A tryptophan sits in a loop near the end of the target, a DUF1830 domain-containing protein from Nodosilinea. Its broad aromatic ring marks one edge of a site that continues across a short helix and strands bearing leucines and tyrosines. The binder is a nanobody, numbered here sequentially along its chain and not by an antibody scheme. Every structure and outcome below reflects how a prediction model sees the interface, not a laboratory measurement.

Target sequence: MAYILSLLATESPTKSTPPLLCYHINDTCTTQIVRVMRASVCHFERIIFAGERILFEAFPDSYLEISSSLLGETLTSQIACRLLQVSEWAEA

Starting nanobody: EVQLVESGGGQVETGGSLRLSCQASGSTSSIEFMAWFRQRPGKEREFVATILFDNDEPTYGSSVKGRFTISRDNAKSTVYLQMNSLKPEDTAVYYCYAFYGGRPSWGQGTQVTVSS

Predicted starting complex, target first:
Amino acid sequence: MAYILSLLATESPTKSTPPLLCYHINDTCTTQIVRVMRASVCHFERIIFAGERILFEAFPDSYLEISSSLLGETLTSQIACRLLQVSEWAEA
Amino acid sequence: EVQLVESGGGQVETGGSLRLSCQASGSTSSIEFMAWFRQRPGKEREFVATILFDNDEPTYGSSVKGRFTISRDNAKSTVYLQMNSLKPEDTAVYYCYAFYGGRPSWGQGTQVTVSS
Repeated sequence: MAYILSLLATESPTKSTPPLLCYHINDTCTTQIVRVMRASVCHFERIIFAGERILFEAFPDSYLEISSSLLGETLTSQIACRLLQVSEWAEA
Repeated sequence: EVQLVESGGGQVETGGSLRLSCQASGSTSSIEFMAWFRQRPGKEREFVATILFDNDEPTYGSSVKGRFTISRDNAKSTVYLQMNSLKPEDTAVYYCYAFYGGRPSWGQGTQVTVSS
């Protein structure tokens, strides 16, 4: 089990909306490339192996782009970072 | 299950210091990270600081970086928040948070009031 903790490079002039503390786990059997995106700009990118977790800061209007390769195809999905906030995490 | 008890809150003058403590009990070997959040009057709860349990790596919210320090006593499953150079805008209820085995746990909160 491993955690990757990164700060976004921009400590934005968005002073009225503080960054969120977010969590993602690769609960698949494939390797993922994850990107924290804001307005189509990549602020943070990591390779996340199966079973690995990241804890990261993101602005509320950010999304996590998740890419994996299976049989030569790239599969990409997006999740709004507001949905990844640890402070709003529901019990499983 | 993990239970969290905060202590160390109180009233202090601008420029002063306080140290918050959060003691975890129960299934503490399962804890992945602990954090401090705060809720300022009329605001949403916001991230203050976190500490990863596997390597003790800390991270801070931008409004407190350089002034606050998170640390822990591994033997006691206790996390501390040293708050220096306090400002009136740091007035809030401070909450301890633990994430363990895919589950959150929250403390009841401790009030910090910084007077001018």

Each variant is built on the working design, meaning the best so far, and compared with it. Replacements always refer to the nanobody.

Q: What does F33M+G102Y, in CDR1 and CDR3, do to the starting design?

A: It ranks far worse. Originally, F33 rests against the target's L55 and V86, and G102 only grazes the target's W89. The variant has no reliable pose, so there are no new contacts to read. Losing an aromatic ring or adding bulk at a flexible glycine could each be responsible.

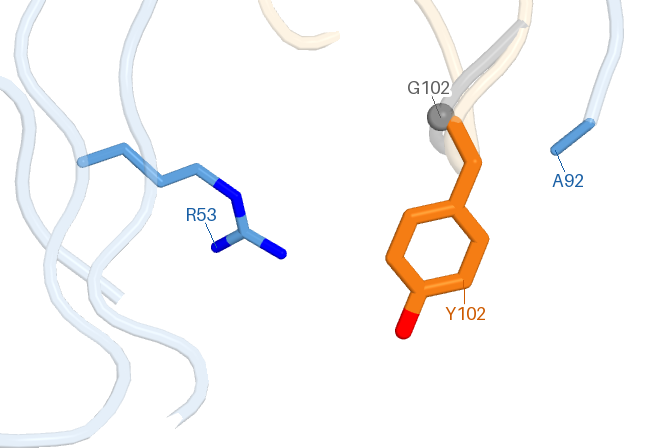
G102Y overlaid on the earlier pose near target R53 and A92, with the old side chain gray, the new one orange and target residues blue. These views use one predicted model apiece and draw its polar contacts as dashes; the discussion ignores those that don't recur across predictions.

Q: How does F33W fare on its own?

A: The calculation strongly disfavors it. Tryptophan keeps the aromatic character that suits the target's L55 and V86, yet the model cannot place the complex with confidence. The larger ring may not be accommodated with the neighbors it has in this design.

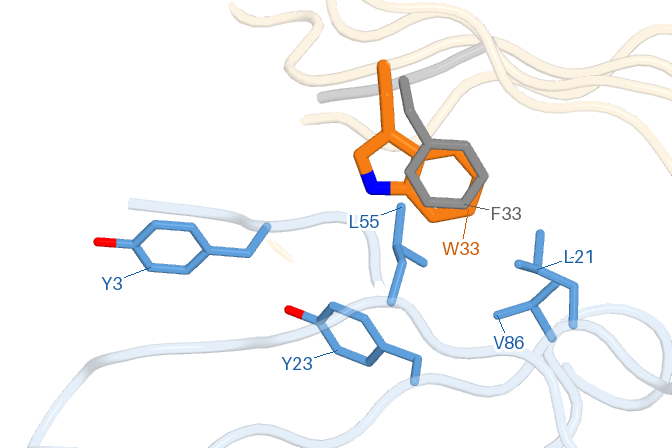
F33W beside target Y3, L21, Y23, L55 and V86.

Q: And F33Y?

A: This too is a far poorer predicted binder, with no dependable pose. Tyrosine adds just a hydroxyl, which could be costly to bury against the target's L55 and V86, though no contacts are available to confirm that. The starting sequence remains the working design.

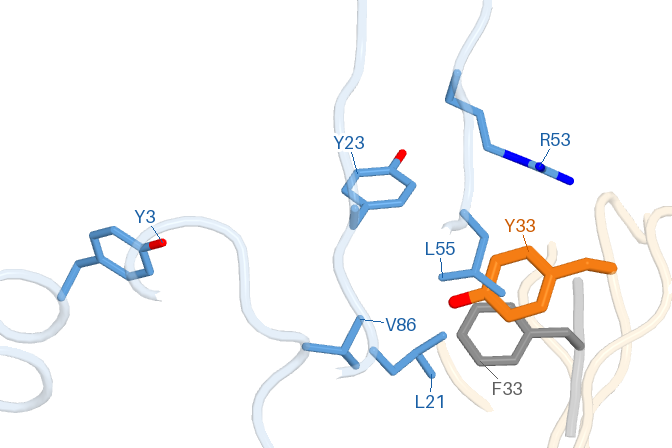
F33Y among target Y3, L21, Y23, R53, L55 and V86.

Q: What happens with T50L in CDR2?

A: It is predicted to stabilize the complex. Threonine and leucine both touch the target's L21, but leucine offers a larger, wholly nonpolar surface, probably a better match for another leucine. The gain comes even though the nanobody's F33 loses contact with target V86, and its F37 with target L21. T50L enters the working design.

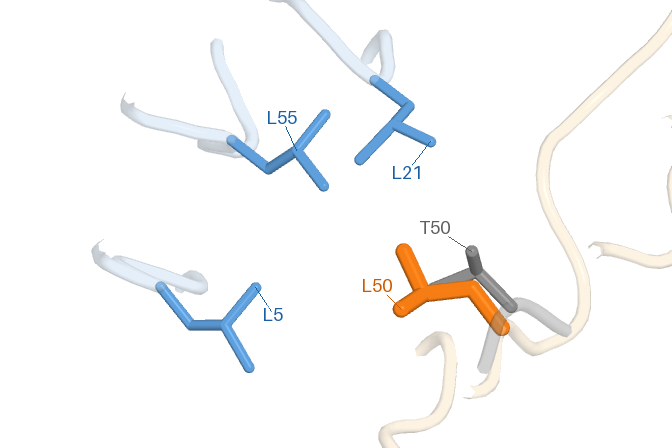
T50L with target L5, L21 and L55.

Q: What about L52V+F99N, in CDR2 and CDR3?

A: The pair ranks far worse. In the working design, L52 lies against the target's Y3 and L5, while F99 meets its Y23 and W89. Valine is shorter and asparagine is small and polar, so both plausibly give up hydrophobic packing. No trustworthy pose emerges, and their effects cannot be separated.

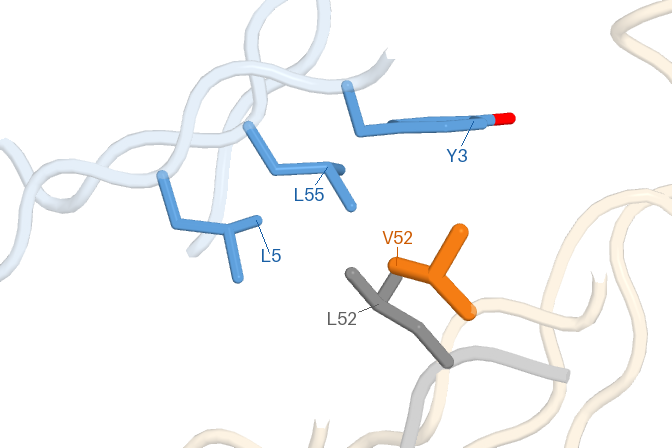
L52V near target Y3, L5 and L55.

Q: How does the calculation treat G102N in CDR3?

A: The ranking is essentially unchanged. Where glycine just brushes the target's W89, asparagine settles against it and forms a hydrogen bond with target Y23. The extra contacts bring no clear benefit, perhaps because the amide could bond with water just as well. Glycine stays.

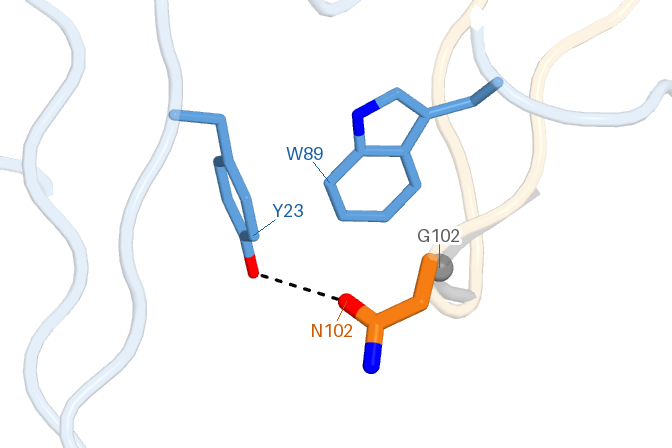
G102N next to target Y23 and W89.

Q: What comes of F99Y in the same loop?

A: It is predicted to destabilize the complex. Tyrosine retains phenylalanine's contacts with the target's Y23 and W89, but its hydroxyl gains no hydrogen bond to the target. Elsewhere, the nanobody's F37 regains target L21 and its F33 loses target Y3. The contacts give no firm explanation, though a purely nonpolar ring may suit this spot better.

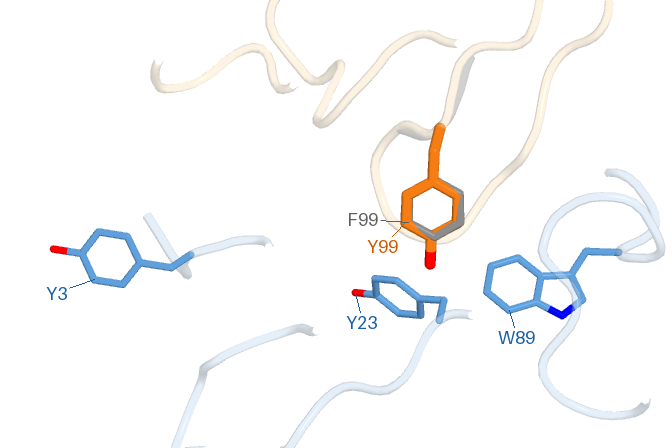
F99Y with target Y3, Y23 and W89.

Q: What does F33W do with L50 in place?

A: This time it is a better predicted binder. In the working design, F33 touches the target's Y3 and L55. Tryptophan keeps those contacts, extends to target L21 and V86, and adds a hydrogen bond to Y3, as its ring NH allows.

The only difference from the earlier F33W variant is T50L. Leucine may shift the packing around the target's L21 so that the larger ring fits. Whatever the mechanism, a replacement's value can depend on its neighbors. The working design now carries F33W+T50L.

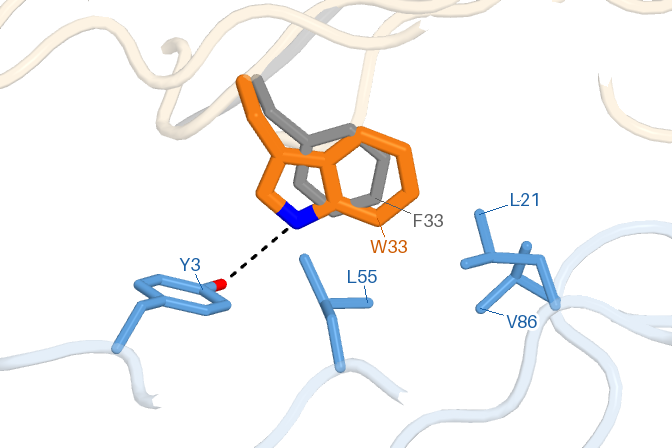
F33W amid target Y3, L21, L55 and V86.

Q: What is the effect of E32K, next door in CDR1?

A: The variant is heavily disfavored. E32 forms a salt bridge with the target's R53, and both leans on and hydrogen-bonds to its Y3. With lysine, the model finds no convincing pose. The likely reason is that a positive charge now faces arginine, turning attraction into repulsion.

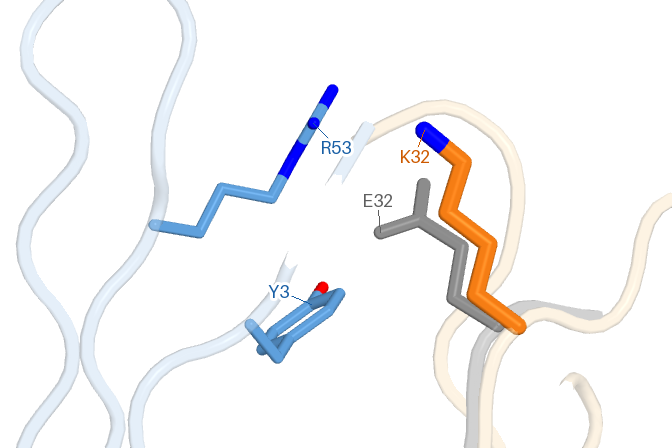
E32K overlaid on the earlier pose beside target Y3 and R53.

Q: And G101N in CDR3?

A: It ranks about level with the working design. Neither glycine nor asparagine makes a consistent contact with the target here, so there is probably little to gain or lose. The replacement is not kept.

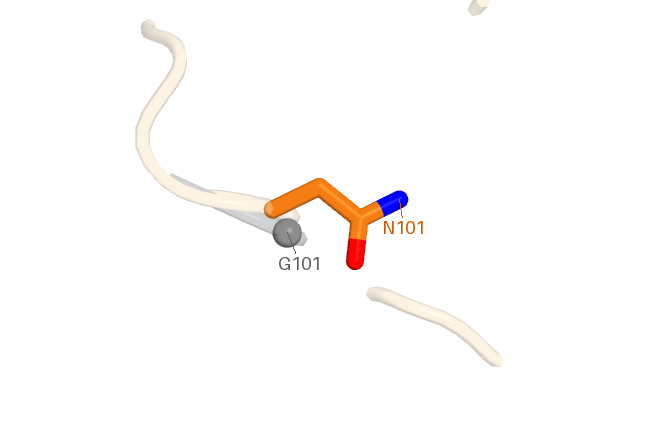
G101N, with no target residue near enough to be drawn.

Q: How does L52Y+Y97I, in CDR2 and CDR3, turn out?

A: It is a much poorer predicted binder. Beforehand, L52 contacts the target's Y3 and L5, and Y97 sits on target V86 while hydrogen-bonding to its backbone. The variant's pose is too uncertain to interpret. Tyrosine might crowd position 52, or isoleucine might fail to cover the surface that a ring covers at 97.

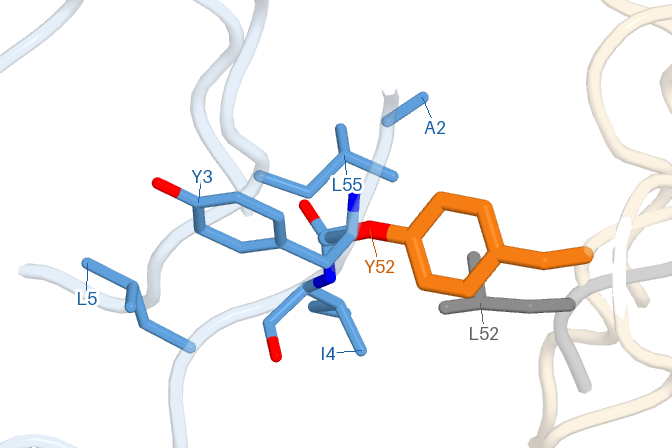
L52Y near target Y3, L5 and L55.

Q: What about T59M+Y97F, in those same loops?

A: The calculation favors it. T59 at this stage touches only the target's L7, whereas the longer, nonpolar methionine spans L5, L7 and F56. F97 gives up tyrosine's backbone hydrogen bond but keeps target V86 and adds W89.

The nanobody's framework also gains contacts: E44 forms a salt bridge with target R82, and W106 hydrogen-bonds to the target's W89 backbone and, through its own backbone, to E91. Meanwhile, P104 lets go of target A90 and E91. Broader hydrophobic coverage may explain the gain, but neither replacement can be credited alone. Both join the working design.

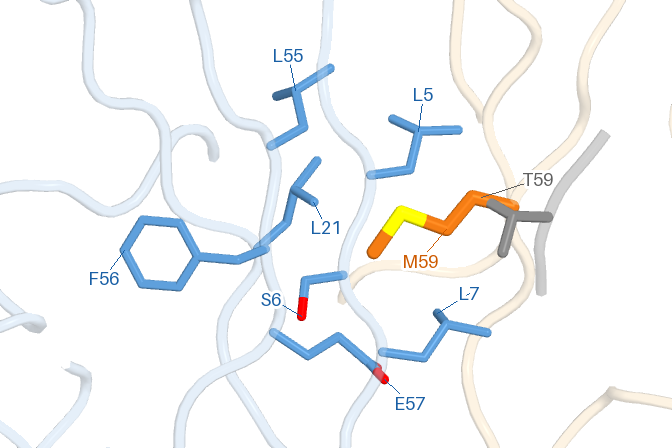
T59M with target L5, L7, F56 and neighboring residues.

Q: Where does L50M+F99I, also in CDR2 and CDR3, land?

A: It ranks worse. Methionine at 50 contacts the target's L5 in place of L21, and the nanobody's F37 loses L21 too. Isoleucine at 99 keeps target W89 but no longer reaches Y23. Both replacements are hydrophobic, which suggests that shape matters as well, although either could account for the drop.

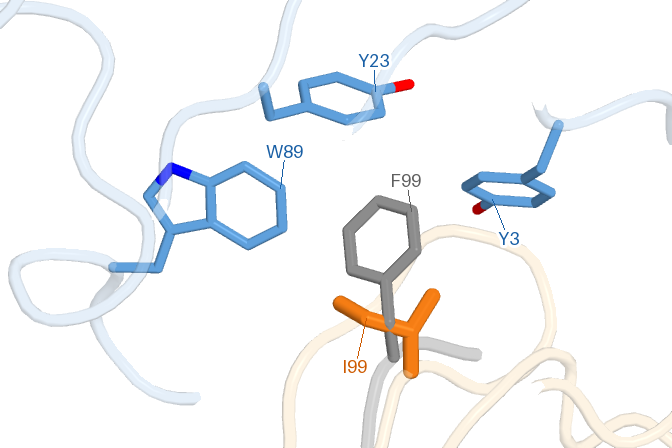
F99I beside target Y3, Y23 and W89.

Q: What does P104E do near the end of CDR3?

A: It is predicted to destabilize the complex greatly. Proline lies against the target's W89, while glutamate merely skims V86. The nanobody's F97 also loses W89, and its F37 loses target L21 and S87. New contacts from L50 to target L5 and from M59 to target E57 do not compensate. Proline's rigid ring probably both shapes the loop and supplies a nonpolar face for the tryptophan.

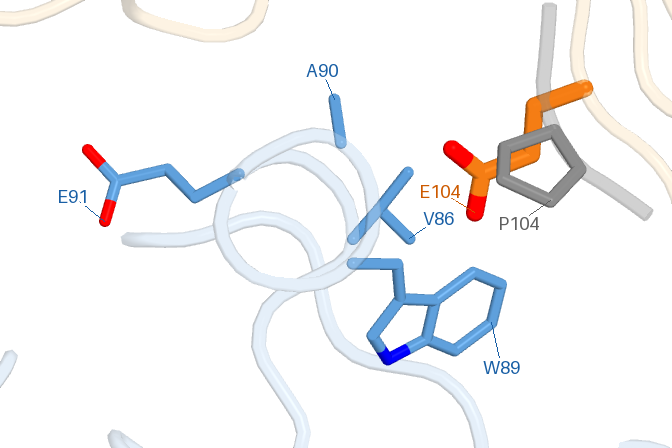
P104E near target V86, W89, A90 and E91.

Q: And the opposite charge, P104R?

A: This is also a poorer predicted binder, by a smaller margin. Arginine hydrogen-bonds to the backbone of target V86, but the target's W89 loses its packing with positions 97, 99 and 104, along with its backbone hydrogen bond to the nanobody's W106. Since both charges rank below proline, losing the ring looks like the shared problem. P104 stays.

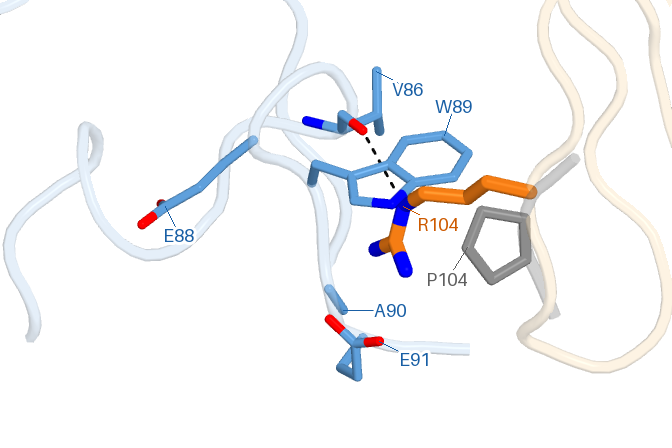
P104R near target V86, E88, W89, A90 and E91.

Q: What follows from D54S in CDR2?

A: The prediction hardly moves. Aspartate only flirts with the target's M1, and serine has no lasting target contact. The nanobody's F37 slips off target L21 without evident cost. Position 54 appears peripheral, and the replacement is left out.

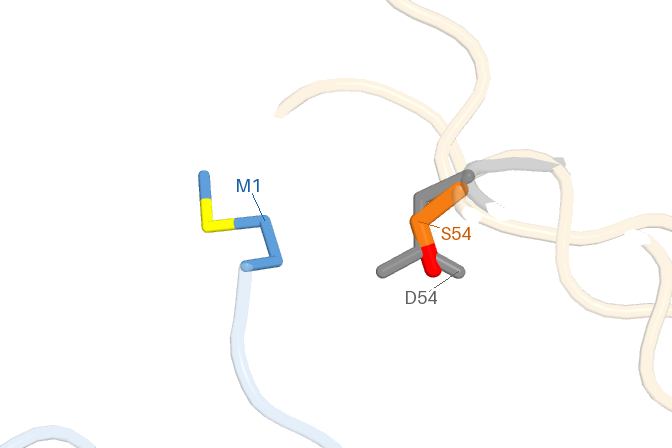
D54S near target M1.

The best design overall carries F33W+T50L+T59M+Y97F. It ranks far better than the start, and its interface is predicted with confidence.

Final nanobody: EVQLVESGGGQVETGGSLRLSCQASGSTSSIEWMAWFRQRPGKEREFVALILFDNDEPMYGSSVKGRFTISRDNAKSTVYLQMNSLKPEDTAVYYCFAFYGGRPSWGQGTQVTVSS

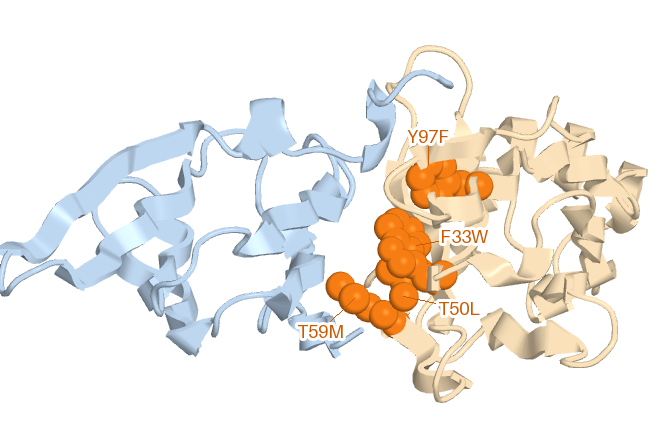
The final complex, with the target pale blue, the nanobody pale orange and side chains that differ from the start as orange spheres.

What does this target want? The predictions favor broad hydrophobic coverage of its strands. Leucine at nanobody position 50 meets target L21, and tryptophan at 33 spans target Y3, L21, L55 and V86, though it is favored only once L50 is present. L52 covers target Y3 and L5, and M59, adopted together with F97, extends the patch to target L7 and F56.

Around the target's W89, the calculation favors nonpolar rings: phenylalanine at nanobody positions 97 and 99, and proline at 104. It also favors keeping a negative charge at 32, opposite target R53. The framework completes the modelled interface, with F37 and F47 on target L21, E44 paired with target R82, and W106 beside target S87.

The predictions argue against lysine at 32, charged replacements for P104, and tyrosine at 99 or, at least in the starting background, at 33. The small polar replacements at 54, 101 and 102 make little predicted difference, even when one adds a hydrogen bond.